# Editing a minibinder against the FMN reductase RutF

The starting design is a 63-residue minibinder whose three helices and terminal loops lie against FMN reductase (NADH) RutF from Alphaproteobacteria. All structures and all gains or losses in binding are computed, and none has been checked by experiment.

Target sequence: MSAQSETMIEETPAQLLAHVSKEAFRGGMARLAGAVNIVTTDGASGRAGFTASAVCSVTDSPPTLLVCINRASSAAPAFLENDVLCVNTVGPDHQDLAMLFGGKTPMASRFEQADWAAGKTGAPVLDGAVVSFDCTVSQRTVVGTHEVIFAEVVGVVENDQASASAYWGRKFHELKN

Starting design: MKKPFKFTPAFIEAFDYTFKEADSKKEKEEYLRRLIAEAEDEDDRAALEYLLEFVVEDYTFFI

Folding the sequences together gives this model.
């Protein structure tokens, strides 16, 4: 038995380092300012929507974005079955609507407080959104408790008069036009 | 309450303070719990309890 086995020193490669706590991660993410989006779908599994800042452009060739959804969300069954979605970026006039879509409000009642029209895909488009991205789903992948949904953008509707919202520090902020 | 949740005046006022002015979880919780205790209308109380759940459970948009 070599002396080295009695004084074992272990180095942890970066890929084996422990994850941060849930609290530390959430605290850090709260400081990453994000747009506020109401993501909607309609189709064989019905109409649903949820609020997210976990939306990101992926590439413009073809035009592709992603959204992340908690698989335990009441909206998840519809998003996992329907093949279309709309990302509706909101401004200050829809911050309370974003809270409605972000909590546990029954799905049917979420849509009653605003005006919606079907987009090219059939996904609900929010009247008065800062911008709406009408999309067809191209790929889904599971990461832990969530699904990452990749979607190709087939329509864009902008409201050039709208101010935007940011979510930062667990508060809503207006980004004035 | 039998009808869908709505934006009551009490909800809007509490939302504005809680999610535009207040800085800490403790401040938000104390404010909302006081309003809930004072609420006389069932719709107002339900709306305020909705906001309190958001704060207590740390509902976020990035998770």
């Amino acid at each position: 038995m070599s002396a080295q086995s009695e004084t074992m020193i272990e180095e942890t490669p970066a890929q084996l380092l422990a994850h941060v706590s849930k609290e530390a991660f959430r605290g850090g993410m709260a400081r990453l300012a994000g747009a506020v989006n109401i993501v909607t779908t309609d189709g064989a599994s019905g109409r649903a929507g949820f609020t997210a800042s976990a939306v990101c452009s992926v590439t413009d060739s073809p035009p592709t974005l992603l959204v992340c959804i908690n698989r335990a969300s009441s909206a998840a069954p519809a998003f996992l079955e329907n093949d279309v979605l709309c990302v509706n970026t909101v401004g200050p006039d829809h911050q309370d609507l974003a809270m409605l879509f972000g909590g546990k409000t029954p799905m049917a009642s979420r849509f009653e407080q605003a005006d919606w029209a079907a987009g090219k895909t059939g996904a609900p488009v929010l009247d008065g959104a800062v911008v709406s991205f009408d999309c067809t789903v191209s790929q889904r992948t599971v990461v832990g408790t969530h699904e990452v949904i990749f979607a190709e953008v087939v329509g864009v509707v902008e409201n050039d008069q709208a101010s935007a919202s940011a979510y930062w520090g667990r508060k809503f902020h207006e980004l004035k036009n | 309450m039998k009808k869908p949740f709505k934006f009551t005046p009490a909800f809007i006022e509490a939302f504005d303070y809680t999610f535009k002015e207040a800085d800490s979880k403790k401040e938000k919780e104390e404010y909302l719990r006081r309003l809930i205790a004072e609420a006389e209308d069932e719709d107002d109380r339900a709306a305020l309890e909705y906001l309190l759940e958001f704060v207590v459970e740390d509902y976020t948009f990035f998770i």

The binder's Phe5 and Phe7 rest on target Leu100, while its first helix sets Phe15 and Phe19 against target Met99 and Phe172. From the third helix, Tyr50 and Phe54 cover the stretch around target Gly103. In the binder's tail, Phe61 nestles among target Thr51, Ala52, Tyr167 and Phe172, and Phe62 and Ile63 lean on target Arg26. Salt bridges join binder Asp23 to target Lys171, and binder Asp58 to target Arg26 and Arg170.

## Step 1

F19T, E21D and Y50E make predicted binding much weaker than in the starting design. Binder Thr19 keeps the backbone hydrogen bond to target Phe172 but no longer reaches Met99. Binder Glu50 bonds to target Thr105, giving up the tyrosine's bonds to the backbone of Met99, Leu100 and Gly103. Losing the aromatic rings probably leaves this surface poorly covered.

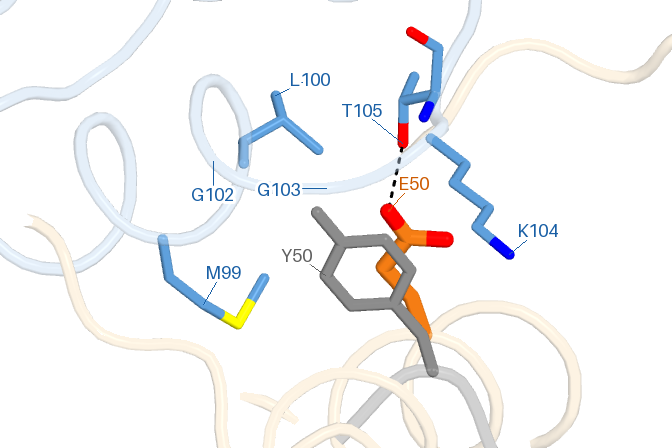
Y50E beside target Met99, Gly103 and Thr105, with the old side chain gray, the new one orange and target residues blue. The close-ups each come from a single predicted structure, whose polar contacts are dashed; the text counts only contacts that most of the models share.

## Step 2

With F7E, K20N and F54Y, predicted affinity falls sharply. Binder Glu7 leaves the patch formed by target Asp96, Leu100 and Gln113, plausibly because a carboxylate suits neither the leucine nor the aspartate. Binder Asn20 loses the hydrogen bond to target Gln95. A new bond from Tyr54 to the target's Met99 backbone does not rescue the combination.

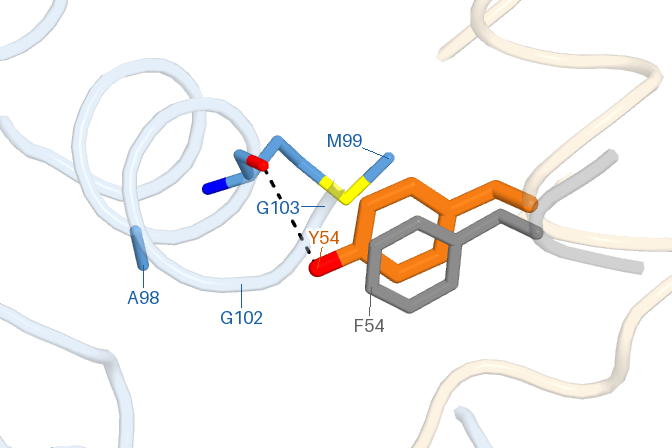
F54Y near target Met99, Gly102 and Gly103.

## Step 3

The variant carrying F7Q, K28A and D58Q is predicted to bind far more weakly. The edits remove the ring that lies on target Leu100, the lysine that bonds to the target's Arg170 backbone, and the charge that pairs with target Arg26 and Arg170. The variant cannot be placed reliably, so its new contacts are unknown.

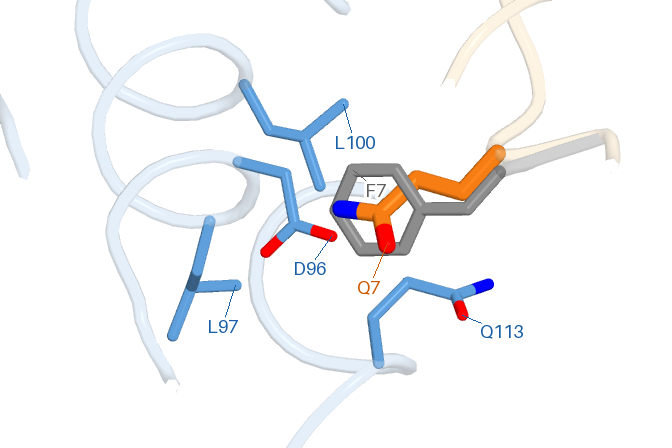
F7Q laid onto the earlier design's pose, near target Asp96, Leu100 and Gln113.

## Step 4

F7I, F54Y and D58S lower predicted affinity steeply. Again the binder's position is too uncertain to read contacts from. Serine cannot form the salt bridges of binder Asp58, and isoleucine may fit the Phe7 site poorly, but both explanations are conjecture.

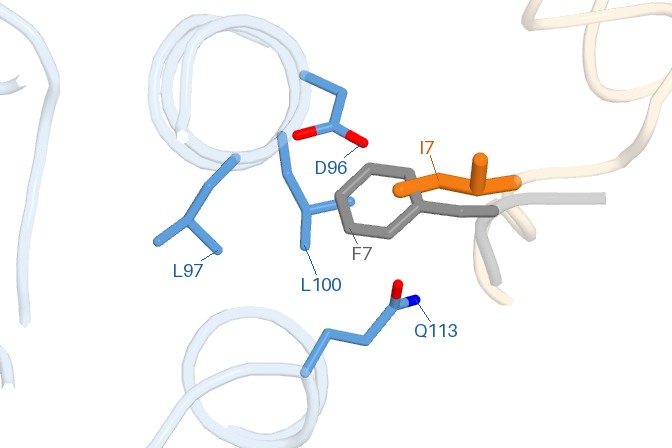
F7I with target Asp96, Leu97, Leu100 and Gln113.

## Step 5

Predicted binding is much weaker after K6A, K20L and I63A. Binder Ala63 loses the isoleucine's packing on target Phe25 and Arg26, and binder Leu20 trades the hydrogen bond to target Gln95 for contact with Phe172. Since binder Lys6 hardly meets the target, the other edits are the likelier causes.

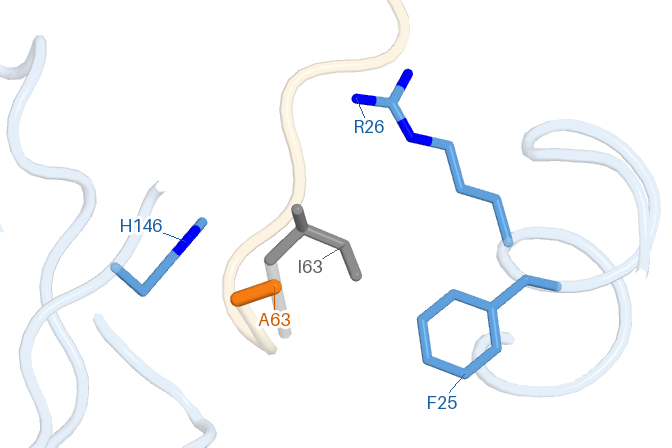
I63A near target Phe25, Arg26 and His146.

## Step 6

With P4D, F5I and I12R, the design is predicted to bind more tightly and becomes the current lead. Binder Arg12 forms a salt bridge with target Asp96, where isoleucine has no lasting contact. Binder Ile5 stays on target Leu100 and adds a backbone hydrogen bond to Gln113, while Asp4 grazes target Pro106 and Ser109. The new charge pair is a plausible contributor, though no edit is tested alone. The gain comes despite binder Tyr50 losing its hydrogen bond to target Thr105.

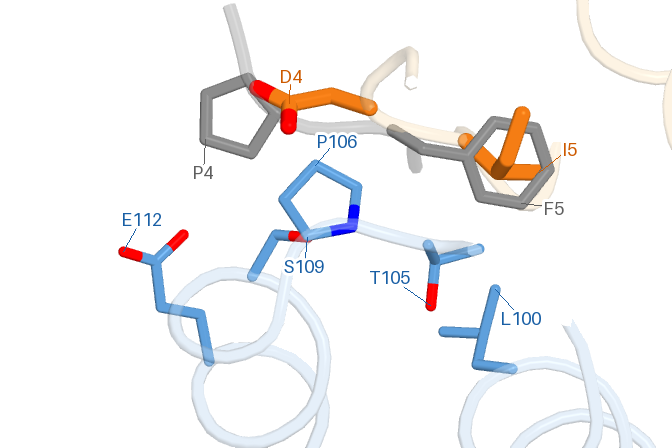
F5I and P4D near target Leu100, Pro106 and Ser109.

## Step 7

R12A, D23L and F61G send predicted affinity far below that of the current lead. The salt bridges to target Asp96 and Lys171 disappear. Binder Gly61 has no side chain for the phenylalanine's pocket and also loses the backbone bonds to target Ser53, suggesting that the ring helps hold the tail in place.

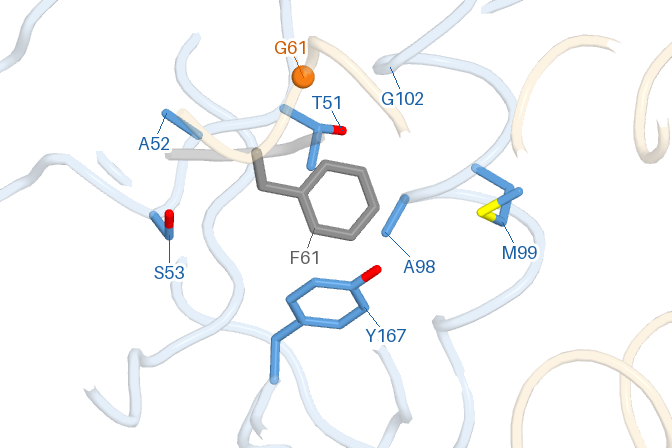
F61G among target Thr51, Ala52, Ser53 and Tyr167.

## Step 8

D4N, K20R and Y50W give much weaker predicted binding. Binder Asn4 and Arg20 make essentially the same contacts as their predecessors. Binder Trp50 lies against target Met99, Leu100 and Thr105 but lacks the hydrogen bonds to the Met99 and Gly103 backbone. This suggests that a larger ring is no substitute for the tyrosine hydroxyl.

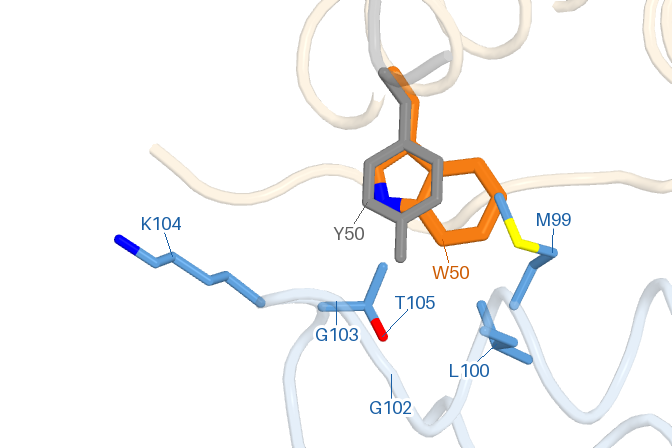
Y50W beside target Met99, Leu100, Gly103 and Thr105.

## Step 9

After F7D, L51R and F61Y, predicted affinity drops heavily. Binder Asp7 lets go of the target, and Arg51 only brushes it. Binder Tyr61 moves out to target Phe25 and Met29, perhaps because the original pocket cannot accommodate a hydroxyl. The whole binder shifts, so the effects are hard to separate.

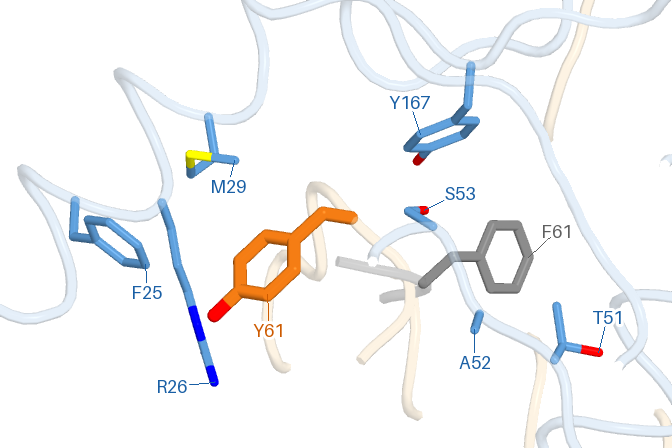
F61Y with target Phe25, Met29, Ala52 and Tyr167.

## Step 10

K2E, K3R and D16A raise predicted affinity, and all are carried forward in the current lead. Binder Glu2 keeps contact with target Lys104 and Pro106 and adds Thr105, while the main chain of binder Arg3 hydrogen-bonds to that of target Lys104. Position 16 stays off the interface. Removing a positive charge beside the target lysine may let the loop settle closer.

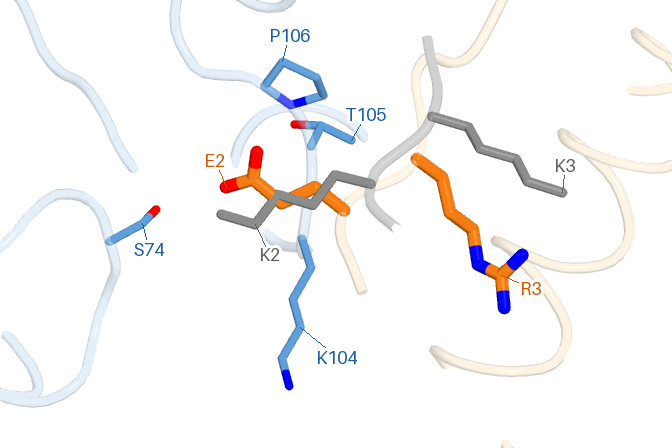
K2E and K3R beside target Lys104, Thr105 and Pro106.

## Step 11

The combination of F15M, K20Q and F61A is predicted to bind much more weakly. Binder Met15 still touches target Gln95 and Met99 but loses Phe172, and binder Gln20 drops the bond to target Gln95. Binder Ala61 gives up the pocket, so target Phe172 is deprived of both the Phe15 and Phe61 rings, a likely cost.

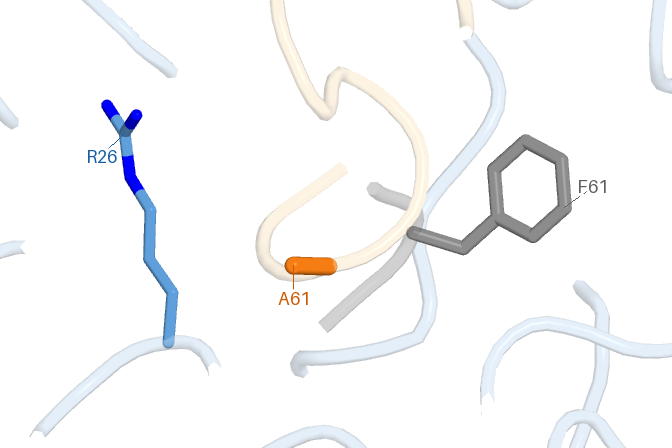
F61A near target Arg26, with the old binder laid onto the new pose.

## Step 12

I5F, D23Q and F61N weaken predicted binding greatly. The restored binder Phe5 still meets target Leu100, but Gln23 offers target Lys171 a hydrogen bond in place of a salt bridge. Binder Asn61 turns toward target Arg26, consistent with a small polar amide being ill suited to a pocket lined with aromatic rings.

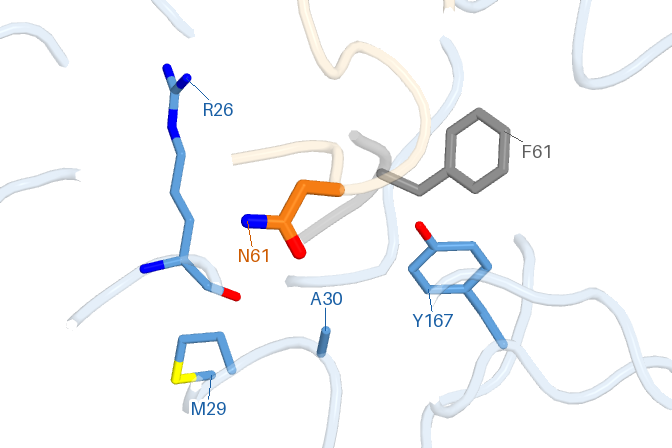
F61N near target Arg26, Met29 and Tyr167, with the old binder overlaid on the new pose.

## Step 13

Predicted affinity falls with E2D, R3E and F19H. Binder Asp2 and His19 preserve the earlier contacts, but Glu3 loses the main-chain bond to target Lys104, and binder Tyr59 also parts from that lysine. A looser hold there may explain the decline, although histidine's greater polarity could also matter.

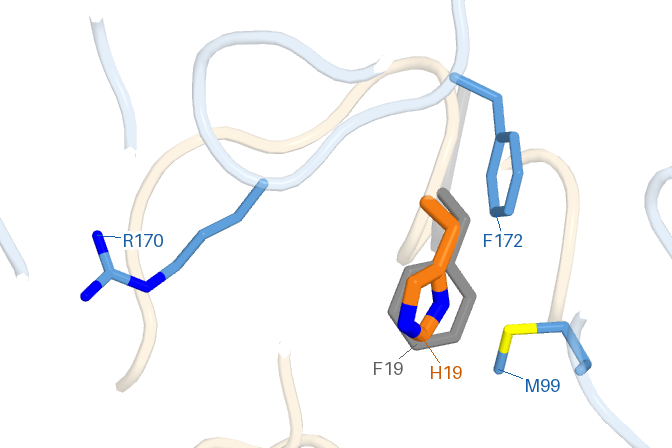
F19H beside target Met99, Arg170 and Phe172.

## Step 14

F7L, K25R and Y59I leave predicted binding about the same, and the current lead stays. Binder Leu7 retains target Asp96 and Leu100, so an aromatic ring seems unnecessary there. Binder Arg25 makes no steady contact. Ile59 loses target Gly103 and Lys104, possibly offset by new packing of binder Thr60 on target Tyr167 and binder Phe61 on target Met99.

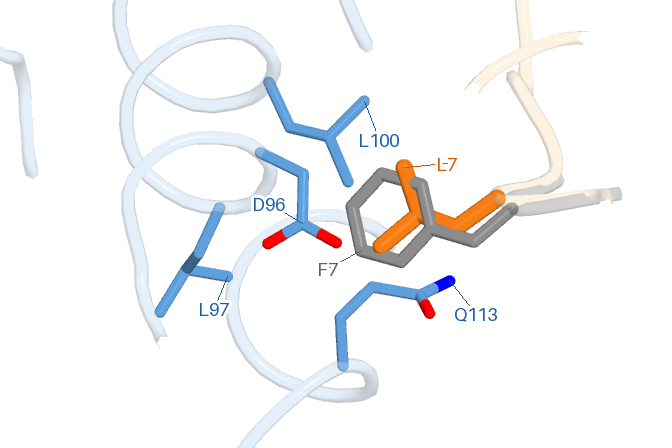
F7L near target Asp96, Leu100 and Gln113.

## Step 15

E2Q, K28R and I63P bring a large fall in predicted affinity. Binder Gln2 and Arg28 keep their positions' contacts, though Arg3 loses its bond to target Lys104. Binder Pro63 no longer rests on target Phe25 and Arg26. Its compact, constrained ring probably cannot supply isoleucine's reach.

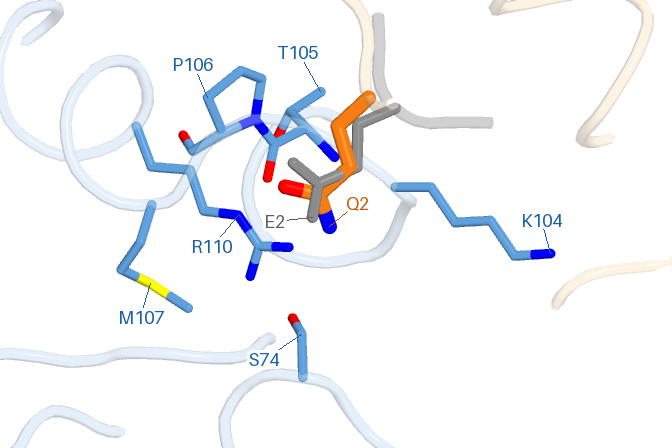
E2Q beside target Lys104, Thr105 and Pro106.

## Step 16

With F7L, T60M and F61A, predicted affinity is essentially unchanged, and the edits are not kept. Binder Ala61 moves to target Arg26, but Met60 now lies against target Met99, Tyr167 and Phe172, covering part of the phenylalanine's site. Binder Leu7 again holds the patch around target Leu100. The long, flexible methionine appears to stand in for the missing ring, which may explain the contrast with step 11, although the other edits differ too.

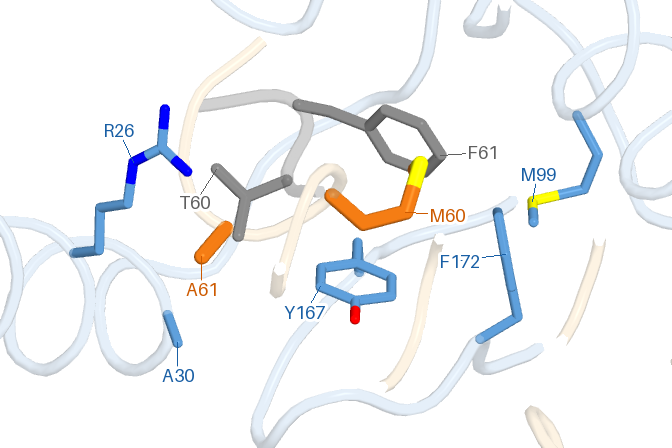
F61A and T60M near target Arg26, Met99, Tyr167 and Phe172, with the old binder laid onto the new pose.

## Step 17

E2K, D23K and F61N yield a design predicted to bind far more weakly. Binder Lys2 puts a like charge beside target Lys104, and binder Lys23 cannot pair with target Lys171. Binder Asn61 retains a backbone bond to target Ser53 but none of the ring's packing. Repulsion and a vacated pocket probably both contribute.

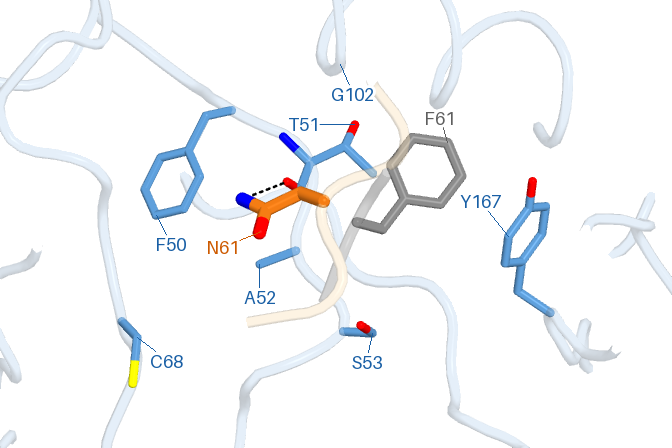
F61N among target Thr51, Ala52, Ser53 and Tyr167.

## Step 18

Predicted binding is far weaker with E2L, Y50A and I63H. Binder Ala50 loses the tyrosine's hydrogen bonds and packing, Leu2 keeps only target Lys104, and His63 retains target Arg26 without Phe25. The interface thins at both ends and in the middle, so the penalty may be shared.

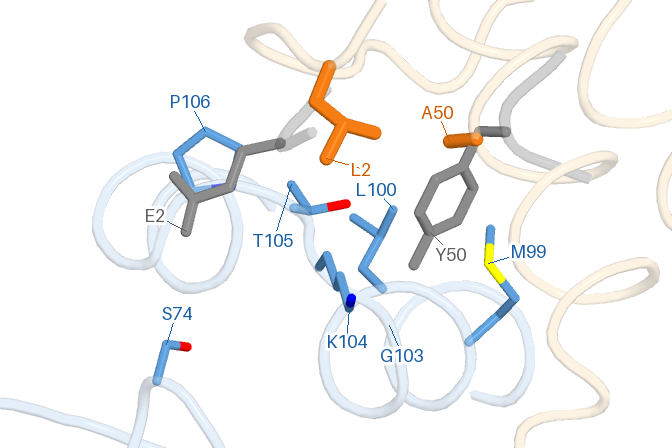
Y50A and E2L near target Met99, Gly103, Lys104 and Thr105.

## Step 19

F11I, K28E and F61L cut predicted affinity sharply. Binder Ile11 loses only a marginal contact. Binder Glu28 gains salt bridges to target Arg170 and Lys171, but binder Asp23 loses its own. Binder Leu61 leaves the pocket for target Arg26, suggesting that hydrophobicity alone is not enough without a suitable shape.

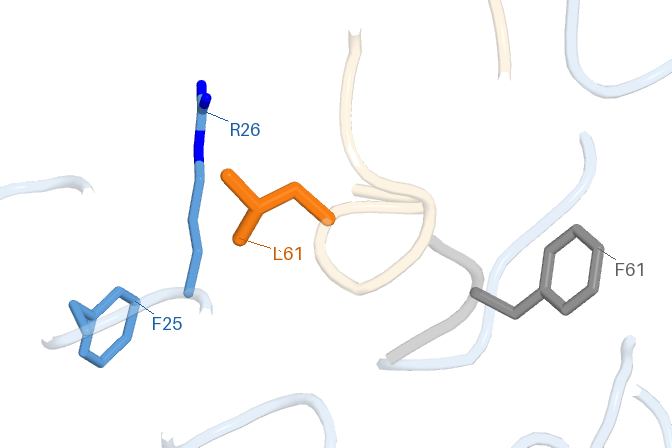
F61L near target Phe25 and Arg26, with the old binder overlaid on the new pose.

## The final design

The best design is the one from step 10. It carries K2E, K3R, P4D, F5I, I12R and D16A, and is predicted to bind more tightly than the start.

Final design: MERDIKFTPAFREAFAYTFKEADSKKEKEEYLRRLIAEAEDEDDRAALEYLLEFVVEDYTFFI

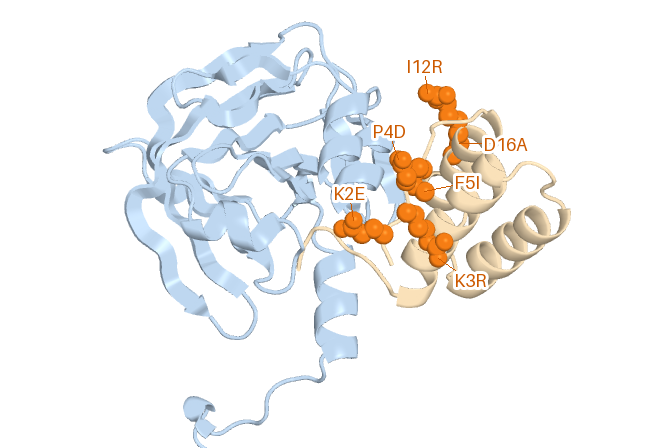
The whole final complex, with the target pale blue, the binder pale orange and side chains that differ from the start as orange spheres.

## What this target wants from a binder

Because the edits come in groups, preferences at single positions are inferences. The predictions favor a hydrophobic center, with binder Phe15 and Phe19 over target Met99 and Phe172, and phenylalanine or leucine at position 7 against target Leu100. At position 50 they favor tyrosine, which both packs and hydrogen-bonds to the target backbone. In the tail they favor Ile63 on target Phe25 and Arg26, and Phe61 beside target Tyr167 and Phe172. Losing that ring is tolerated only in the variant with binder Met60.

Around this center, the predictions favor complementary charges: binder Arg12 for target Asp96, Asp23 for target Lys171, Asp58 near target Arg26 and Arg170, and Glu2 near target Lys104. Both predicted gains come from editing the N-terminal loop and first helix while leaving the center intact. The changes to avoid are polar residues at position 7, replacements for Tyr50, small side chains at position 63, an unfilled Phe61 pocket, and lysines facing the target's own lysines.